A glycine in the short loop between two helices sat at the centre of the site on this target, a pyridoxamine kinase domain protein. Leucines lay to one side of it and glutamates to the other.

Target sequence: MVKHLARAGYSRDRFEMLLVTADEAWHISRPLVDFGMRQPVGVGDVTSGLLLVKLLQGATLQEALEHVTAAVYEIMVTTKAMQEYELQVVAAQDRIAKPEHDFSATKL

Starting antibody Fv: VH: EVQLVESGGGLVQPGGSLRLSCAASGFTFSDYPMHWVRQATGKGLEWVSGINVLGIAAYPDSVKGRFTISRENAKNSLYLQMNSLRAGDTAVYYCARLVSGFYTKKTGRDVWGQGTTVTVSS VL: DIQMTQSPSTLSASVGDRVTITCRASQSDILGVAWYQQKPGKAPKLLIYKDDRLQSGVPSRFSGSGSGTEFTLTISSLQPDDFATYYCKQYNFEYTFGQGTKVEIK

In silico complex, binder last:
Amino acid sequence: MVKHLARAGYSRDRFEMLLVTADEAWHISRPLVDFGMRQPVGVGDVTSGLLLVKLLQGATLQEALEHVTAAVYEIMVTTKAMQEYELQVVAAQDRIAKPEHDFSATKL
Amino acid sequence: EVQLVESGGGLVQPGGSLRLSCAASGFTFSDYPMHWVRQATGKGLEWVSGINVLGIAAYPDSVKGRFTISRENAKNSLYLQMNSLRAGDTAVYYCARLVSGFYTKKTGRDVWGQGTTVTVSS
Amino acid sequence: DIQMTQSPSTLSASVGDRVTITCRASQSDILGVAWYQQKPGKAPKLLIYKDDRLQSGVPSRFSGSGSGTEFTLTISSLQPDDFATYYCKQYNFEYTFGQGTKVEIK
Repeated sequence: MVKHLARAGYSRDRFEMLLVTADEAWHISRPLVDFGMRQPVGVGDVTSGLLLVKLLQGATLQEALEHVTAAVYEIMVTTKAMQEYELQVVAAQDRIAKPEHDFSATKL
Repeated sequence: EVQLVESGGGLVQPGGSLRLSCAASGFTFSDYPMHWVRQATGKGLEWVSGINVLGIAAYPDSVKGRFTISRENAKNSLYLQMNSLRAGDTAVYYCARLVSGFYTKKTGRDVWGQGTTVTVSS
Repeated sequence: DIQMTQSPSTLSASVGDRVTITCRASQSDILGVAWYQQKPGKAPKLLIYKDDRLQSGVPSRFSGSGSGTEFTLTISSLQPDDFATYYCKQYNFEYTFGQGTKVEIK
């Protein structure tokens, strides 16, 4: 079972996460979407919620982590493009289901 | 090498019960949803149960209420408890790790066991 | 349960023919479709996953297409190794196989 999902390290241009289970750790990164002084809230909750949904739908741990990373990236890009600070989940909803970007998780 | 080995098949009378087991090796079992698929002689493939990485099970109507899938991640084992067996349940039963529709970049491979035969007959 | 209906049930074809097999889902909320090849006495072999993605090691003459409720497996030029039974399978964790299409030599 997933024991830990959290941001790993800090970089000016990458957002990195670790997913830790009893047996394994997985690392993934995406481009950082920077909003300057005011950052959107709820990214962690959306990430955790989407991860749960994908696992319930029958994804492997790797697939769920990769899908969720891509989906959250689409939400962040959409939110920034709309010049909003509340996450634009509805506006991005088609890309949450079928993200246009691919990110690969690496088993540590 | 990735391997799935089924056991527990046999001859049983209608109304009886059997428990199938599947031993997994060569991969991190807890990372994967797992499935049972059956095929009667000369017939098509029928999915009979699946269990996701959270341990939540699903069944088609044909076996719901009679079959129970379970997993023991610590033992790399998958099980199928089959109750109230009927002649129509006669088939070869495969334990399977099936490629899901979520692979975005990587090609996965199905892993199928050799199957165990269940015969439901008077 | 989501039903997957394949057509045709049996198809006679010659080497070199273009072969098309169709699968229709009873509902549009599936996560995708995979295609399998099975020969007698063997476990099924995955050909196509996620509607149109070719599995590693599968020849490029196999392709998948479709969306919504209608999905197609195409073999662009049938080869002797391709005479087999083909199944579609829908993903929604609650998987459903089609009834199969037997491709026979004409």

All structures and binding effects here were computed, so they are plausible guesses rather than measurements. Numbering is sequential along each chain. Binder residues are marked VH or VL, and unmarked residues belong to the target.

At the start, VH Pro33 rested on that glycine, Gly58, and VH Phe102 covered Lys54, Gln57, Gly58, Ala59 and Glu63. CDR-H2 met Leu55 and Leu56, while CDR-H1 reached Glu24. Each trial was built on and compared with the best design so far, called the reference.

## Trial 1: CDR-H3 and CDR-L3

VH Lys105→Tyr, VH Lys106→Gln and VL Phe93→Asn decreased predicted affinity. The lysines had lain near acidic Asp102 and Glu66, and the phenylalanine against Gln57. Losing positive charge there may have hurt, but the variant could not be placed reliably on the target.

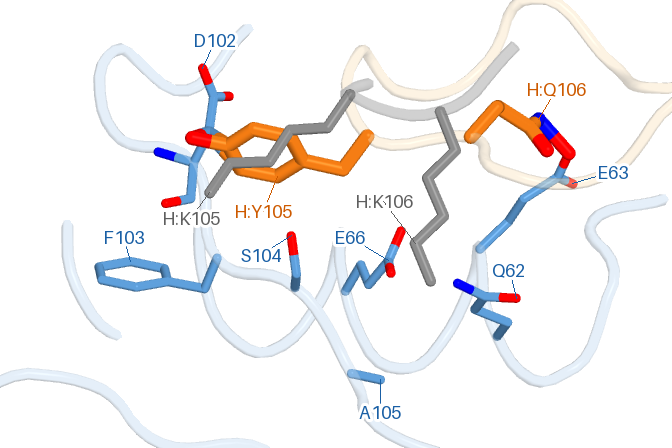
VH Lys105→Tyr and VH Lys106→Gln near Glu66 and Asp102, with old side chains gray, new ones orange and target residues blue. Only one of the repeated predictions is pictured each time, with dashes for its possible hydrogen bonds; a bond that most other predictions lack is treated as absent in the text.

## Trial 2: CDR-H1 and CDR-H3

With VH Thr28→Lys, VH Tyr32→His and VH Thr104→Ser, predicted affinity was essentially unchanged. The lysine traded hydrogen bonds to Glu24 and Lys107 for a salt bridge with Asp23, the histidine still touched Thr60, and the serine bonded to Glu66. Losses elsewhere, including VH Asp31's backbone bond to Leu61, perhaps offset the gains.

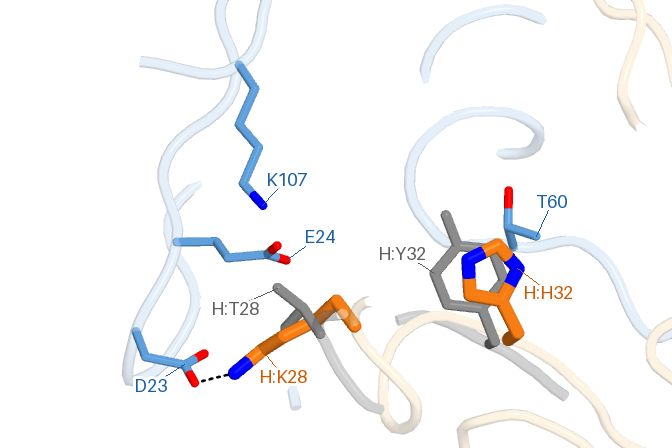
VH Thr28→Lys and VH Tyr32→His with Asp23, Glu24, Thr60 and Lys107.

## Trial 3: VH 30, 33 and 106

VH Ser30→Arg, VH Pro33→Ser and VH Lys106→Gly gave a design expected to be a weaker binder. Arginine formed a salt bridge with Asp23, and glycine gave up only glancing contacts. Serine bonded to the Gly58 backbone but lacked proline's packing against Thr60, a possible cost alongside the lost backbone bond to Leu61.

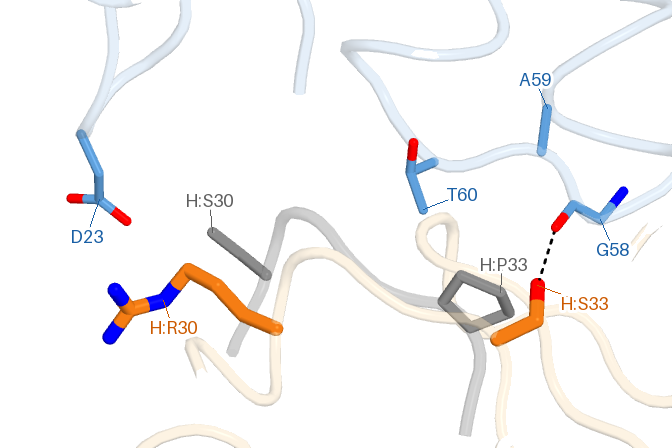
VH Pro33→Ser and VH Ser30→Arg with Asp23, Gly58, Ala59 and Thr60.

## Trial 4: VH 52

Predicted affinity decreased with VH Asn52→Ile alone. Asparagine had hydrogen-bonded to the Leu56 backbone, which an isoleucine side chain cannot do. That was the likely cost, although the new binding geometry remained uncertain.

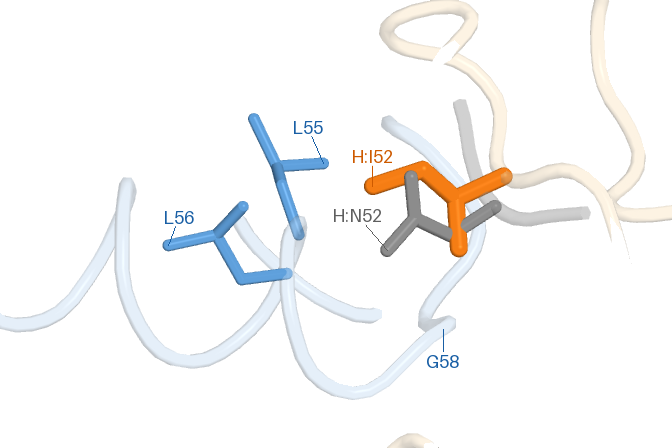
VH Asn52→Ile beside Leu55, Leu56 and Gly58.

## Trial 5: CDR-H2, CDR-H3 and CDR-L1

VH Asn52→Gly, VH Tyr103→Asp and VL Leu31→His decreased predicted affinity sharply, and no dependable complex emerged. Glycine removed the side chain that bonded to Leu56, aspartate put an acid where tyrosine had grazed Glu63, and histidine replaced a contact with Gln57. Any of these could have contributed.

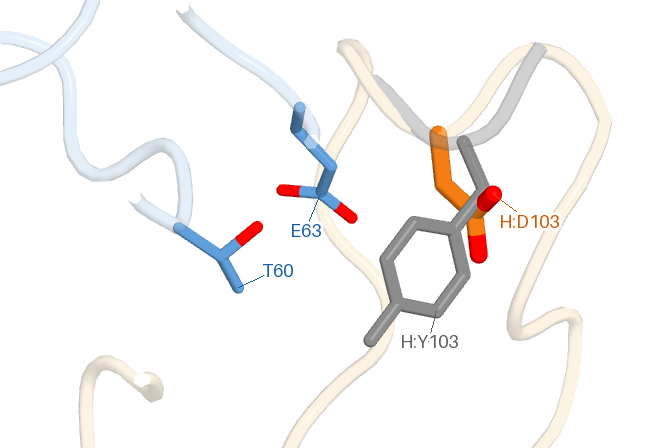
VH Tyr103→Asp near Thr60 and Glu63.

## Trial 6: Methionine at VH 31

VH Asp31→Met left predicted affinity about level. It removed a negative charge close to Glu24, kept the backbone bond to Leu61, and added packing against Glu24 and Trp26. These contacts did not explain the lack of gain.

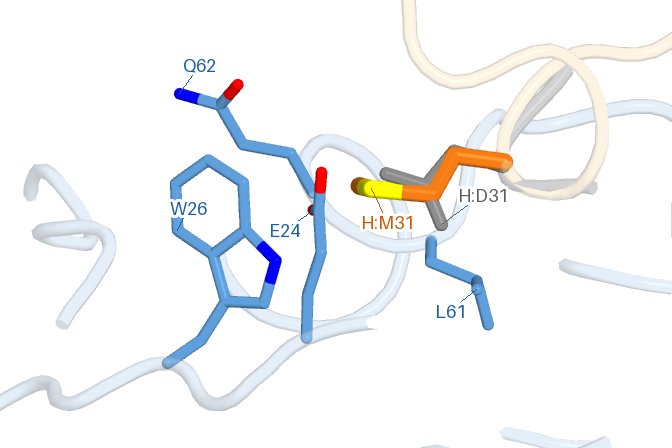
VH Asp31→Met among Glu24, Trp26, Leu61 and Gln62.

## Trial 7: Serine at VH 31

VH Asp31→Ser increased predicted affinity and became the reference. Serine replaced the like-charge pairing with a hydrogen bond to Glu24 and preserved the backbone bond to Leu61. Since methionine had also removed the charge, the benefit probably depended on offering the carboxylate a small donor.

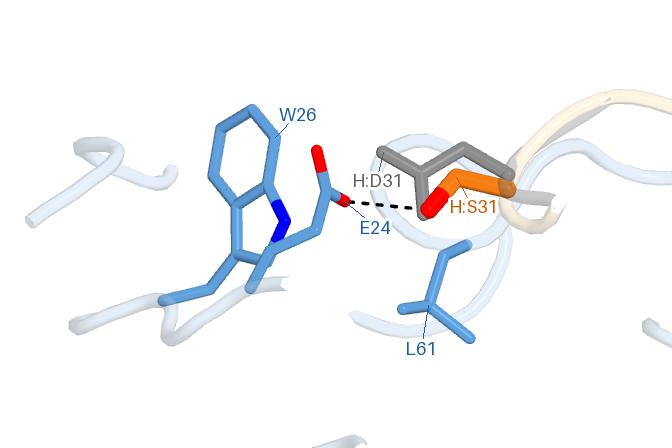
VH Asp31→Ser with Glu24, Trp26 and Leu61.

## Trial 8: VH 33, 53 and 102

The variant carrying VH Pro33→Thr, VH Val53→Tyr and VH Phe102→Gln was expected to be a far weaker binder. Proline and phenylalanine had covered the Gly58 loop, and valine had touched Leu55. Much of the nonpolar surface thus changed at once, but the new arrangement was too uncertain to interpret.

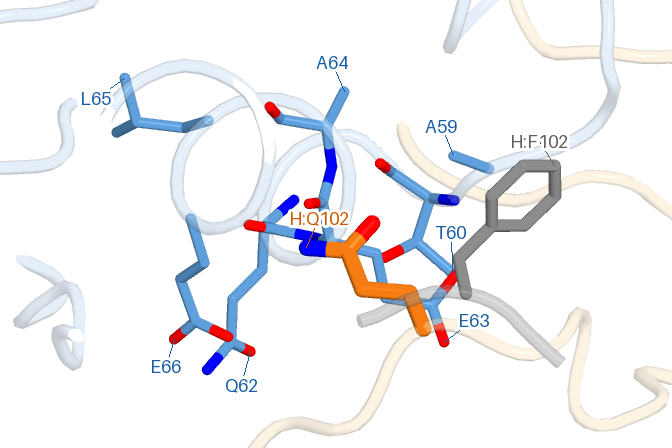
VH Phe102→Gln, with the variant overlaid on the reference pose, near Ala59, Thr60, Glu63 and Glu66.

## Trial 9: VH 33

On its own, VH Pro33→Thr greatly decreased predicted affinity. Threonine touched Gly58 and bonded to its backbone, but lost proline's contacts with Ala59 and Thr60. The ring's broad fit against the loop apparently mattered more than an added hydrogen bond.

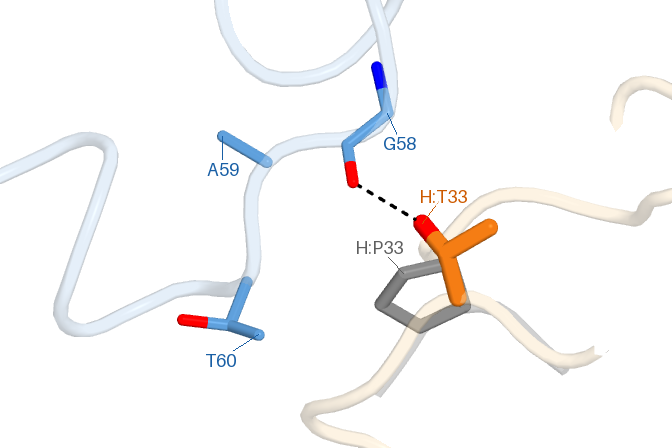
VH Pro33→Thr against Gly58, Ala59 and Thr60.

## Trial 10: VH 33, 102 and 103

Together, VH Pro33→Ser, VH Phe102→Tyr and VH Tyr103→Ser decreased predicted affinity. VH Ser33 reached only Gly58, while VH Tyr102 left Gly58 and bonded to Gln57. In this reference VH Tyr103 had lain against Glu66, His67, Ala70, His101 and Asp102, whereas serine just bonded to Glu63. New contacts from VH Lys106 and VH Thr107 evidently did not compensate.

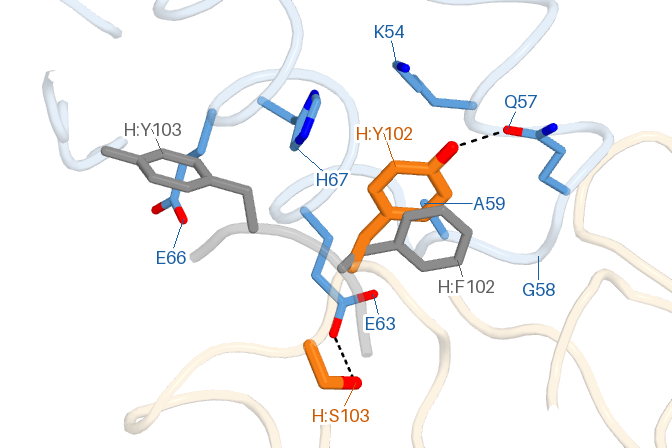
VH Phe102→Tyr and VH Tyr103→Ser with Lys54, Gln57, Glu63 and His67.

## Trial 11: VH 30

VH Ser30→Asn was expected to make a weaker binder. Both side chains hydrogen-bonded to Asp23, so the local contacts offered no explanation. Elsewhere, VL Phe93 lost its contact with Gln57, possibly reflecting a shift in the pose.

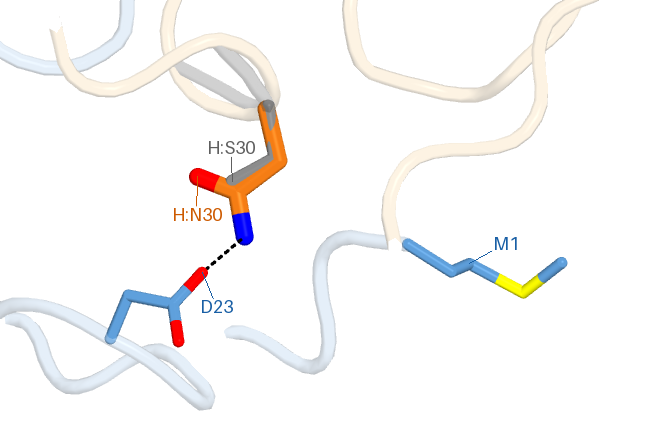
VH Ser30→Asn near Met1 and Asp23.

## Trial 12: VH 28, 103 and 105

After VH Thr28→Asn, VH Tyr103→Gln and VH Lys105→Tyr, predicted affinity decreased steeply. Asparagine kept the bond to Glu24 but not to Lys107, and neither new CDR-H3 residue held the target. VH Tyr103's packing and its bonds to the backbone from His101 to Phe103 disappeared, though their share of the cost was not isolated.

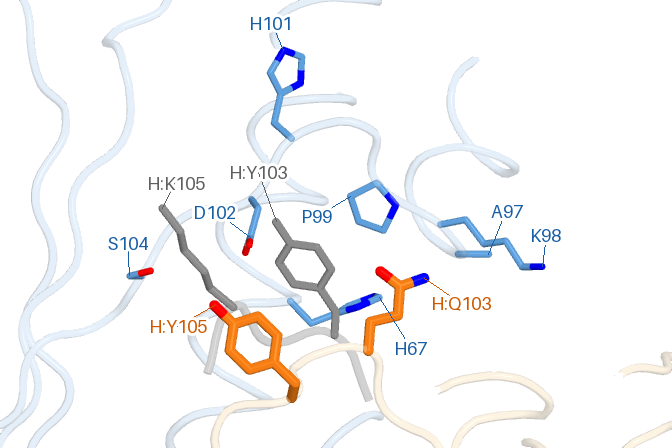
VH Tyr103→Gln and VH Lys105→Tyr with His67, His101, Asp102 and Ser104.

## Trial 13: VH 30, 102 and 103

VH Ser30→Arg, VH Phe102→Tyr and VH Tyr103→Trp decreased predicted affinity. Arginine again paired with Asp23, but VH Tyr102 came away from the central loop. Tryptophan lay against Pro99, His101 and Asp102 without the former backbone bonds. Keeping both positions aromatic was apparently not enough to preserve their fit.

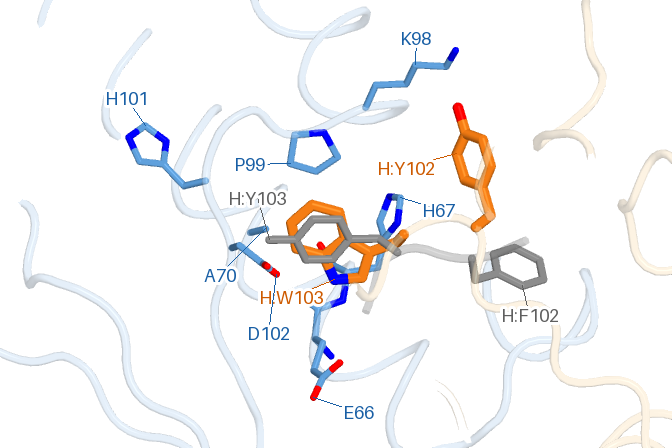
VH Tyr103→Trp and VH Phe102→Tyr with His67, Pro99, His101 and Asp102.

## Trial 14: VH 31, 53 and 100

Combining VH Ser31→Lys, VH Val53→Leu and VH Ser100→Glu gave a much weaker predicted binder, with no trustworthy pose. The serines had bonded to Glu24 and Glu63, and the valine had met Leu55. Repulsion between VH Glu100 and Glu63 was one plausible cause, and crowding by the larger side chains another.

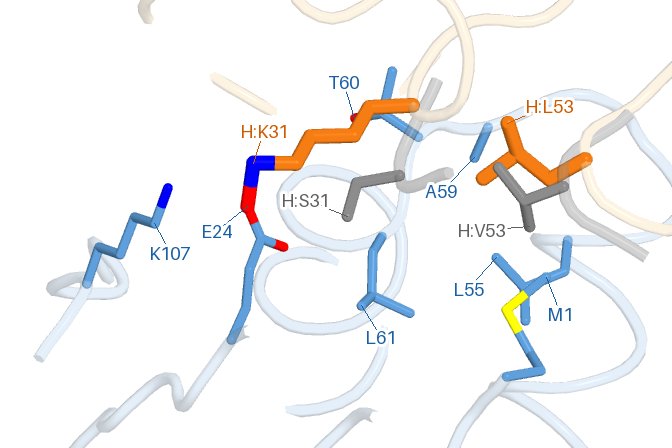
VH Val53→Leu and VH Ser31→Lys with Glu24, Leu55 and Leu61.

## Trial 15: VH 101, 106 and 108

VH Gly101→Pro, VH Lys106→Pro and VH Gly108→Glu made no appreciable difference to predicted affinity and were not kept. None of these positions had engaged the target consistently in the reference, and afterwards only VH Pro101 brushed Gln57. That likely explained their tolerance of such different side chains.

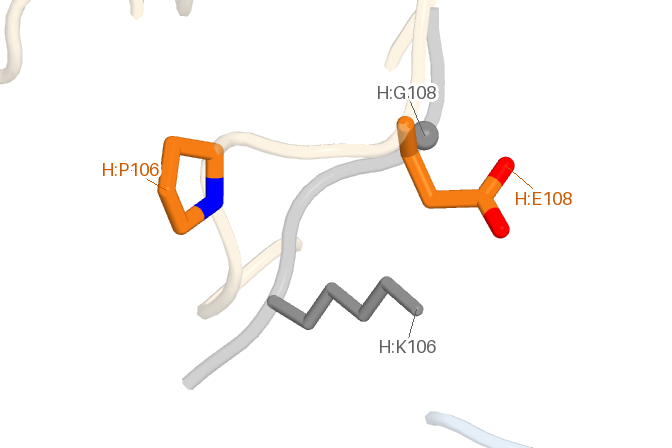
VH Lys106→Pro and VH Gly108→Glu, with the reference overlaid on the new pose and no target residue close enough to draw.

## Trial 16: VH 56, 100 and 110

With VH Ile56→Val, VH Ser100→Thr and VH Asp110→Glu, the design was expected to be a stronger binder, and it became the reference. Threonine kept the hydrogen bond to Glu63 and also packed against it, presumably through its extra methyl group. Valine only grazed Leu56 and glutamate made no lasting contact, leaving threonine the likeliest contributor, though an unproven one.

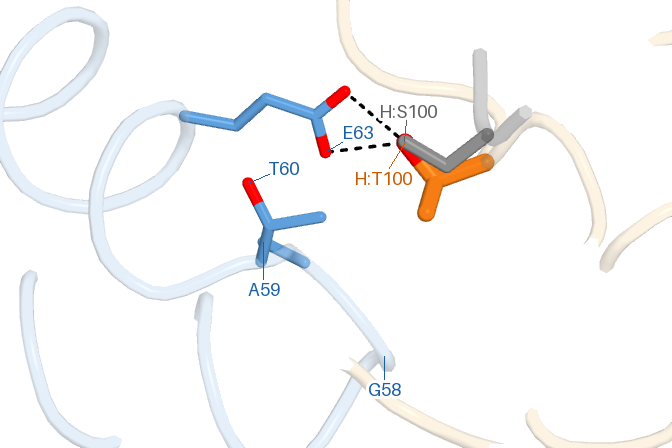
VH Ser100→Thr with Gly58, Ala59, Thr60 and Glu63.

## Trial 17: VH 30, 54 and 102

VH Ser30→Gly, VH Leu54→Phe and VH Phe102→Met brought a large decrease in predicted affinity. Glycine lost the bond to Asp23, and methionine retained only Ala59 from the broad patch the ring had covered. VH Phe54 gained Met1 and Leu52, seemingly too little in return.

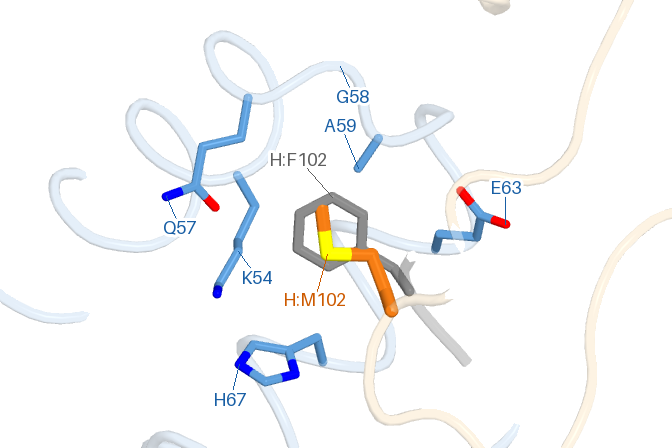
VH Phe102→Met with Lys54, Gln57, Gly58, Ala59 and Glu63.

## Trial 18: VH 101, 103 and 107

VH Gly101→Pro, VH Tyr103→Thr and VH Thr107→Ser increased predicted affinity and were all kept. In the reference from trial 16, none of these positions held the target, not even the tyrosine. Both new hydroxyl residues bonded to Glu63, while proline skimmed Gln57. The unchanged VH Lys106 gained salt bridges with Glu66 and Asp102, suggesting that the loop had resettled against the acidic surface.

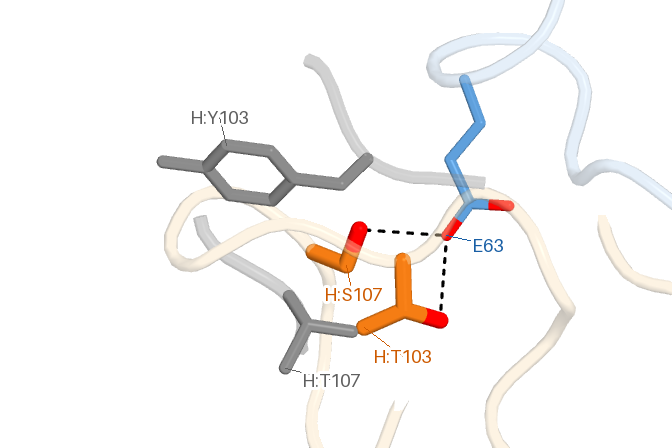
VH Tyr103→Thr and VH Thr107→Ser around Glu63.

## The resulting design

Trial 18 gave the best design, expected to be a far stronger binder than the start. It carried VH Asp31→Ser, VH Ile56→Val, VH Ser100→Thr, VH Gly101→Pro, VH Tyr103→Thr, VH Thr107→Ser and VH Asp110→Glu, with VL unchanged.

Final sequence: VH: EVQLVESGGGLVQPGGSLRLSCAASGFTFSSYPMHWVRQATGKGLEWVSGINVLGVAAYPDSVKGRFTISRENAKNSLYLQMNSLRAGDTAVYYCARLVTPFTTKKSGREVWGQGTTVTVSS VL: DIQMTQSPSTLSASVGDRVTITCRASQSDILGVAWYQQKPGKAPKLLIYKDDRLQSGVPSRFSGSGSGTEFTLTISSLQPDDFATYYCKQYNFEYTFGQGTKVEIK

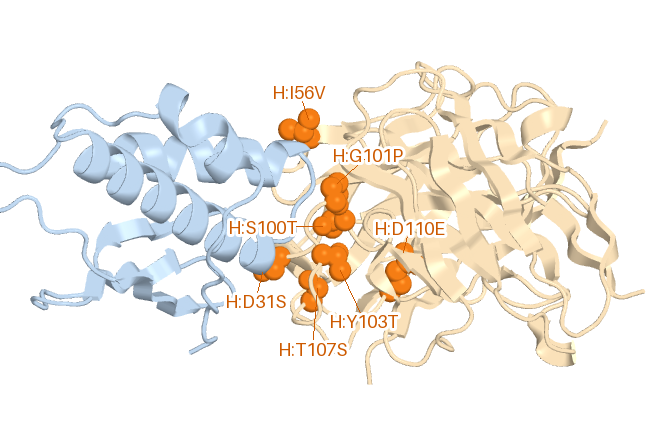
The whole final complex, with the target pale blue, the binder pale orange and side chains that differ from the start as orange spheres.

At the centre of the site, the predictions favored nonpolar rings over the Gly58 loop: VH Pro33, supported by a single mutation, and VH Phe102, changed only in combinations. Beside them, VH Asn52 supplied a polar partner for the Leu56 backbone, while VH Val53, VH Leu54 and VL Phe93 covered the Leu55 and Leu56 patch.

Around that centre, they favored small hydroxyl side chains facing acids: VH Thr28 and VH Ser31 at Glu24, VH Ser30 at Asp23, and VH Thr100, VH Thr103 and VH Ser107 at Glu63. VH Lys106 provided a positive charge for Glu66 and Asp102.

The predictions argued against placing acids opposite Glu24 or Glu63, removing the amide at VH 52, and trading central packing for a hydrogen bond. A new salt bridge to Asp23 never accompanied a gain, and added polar contacts appeared to help only while the central rings stayed in place.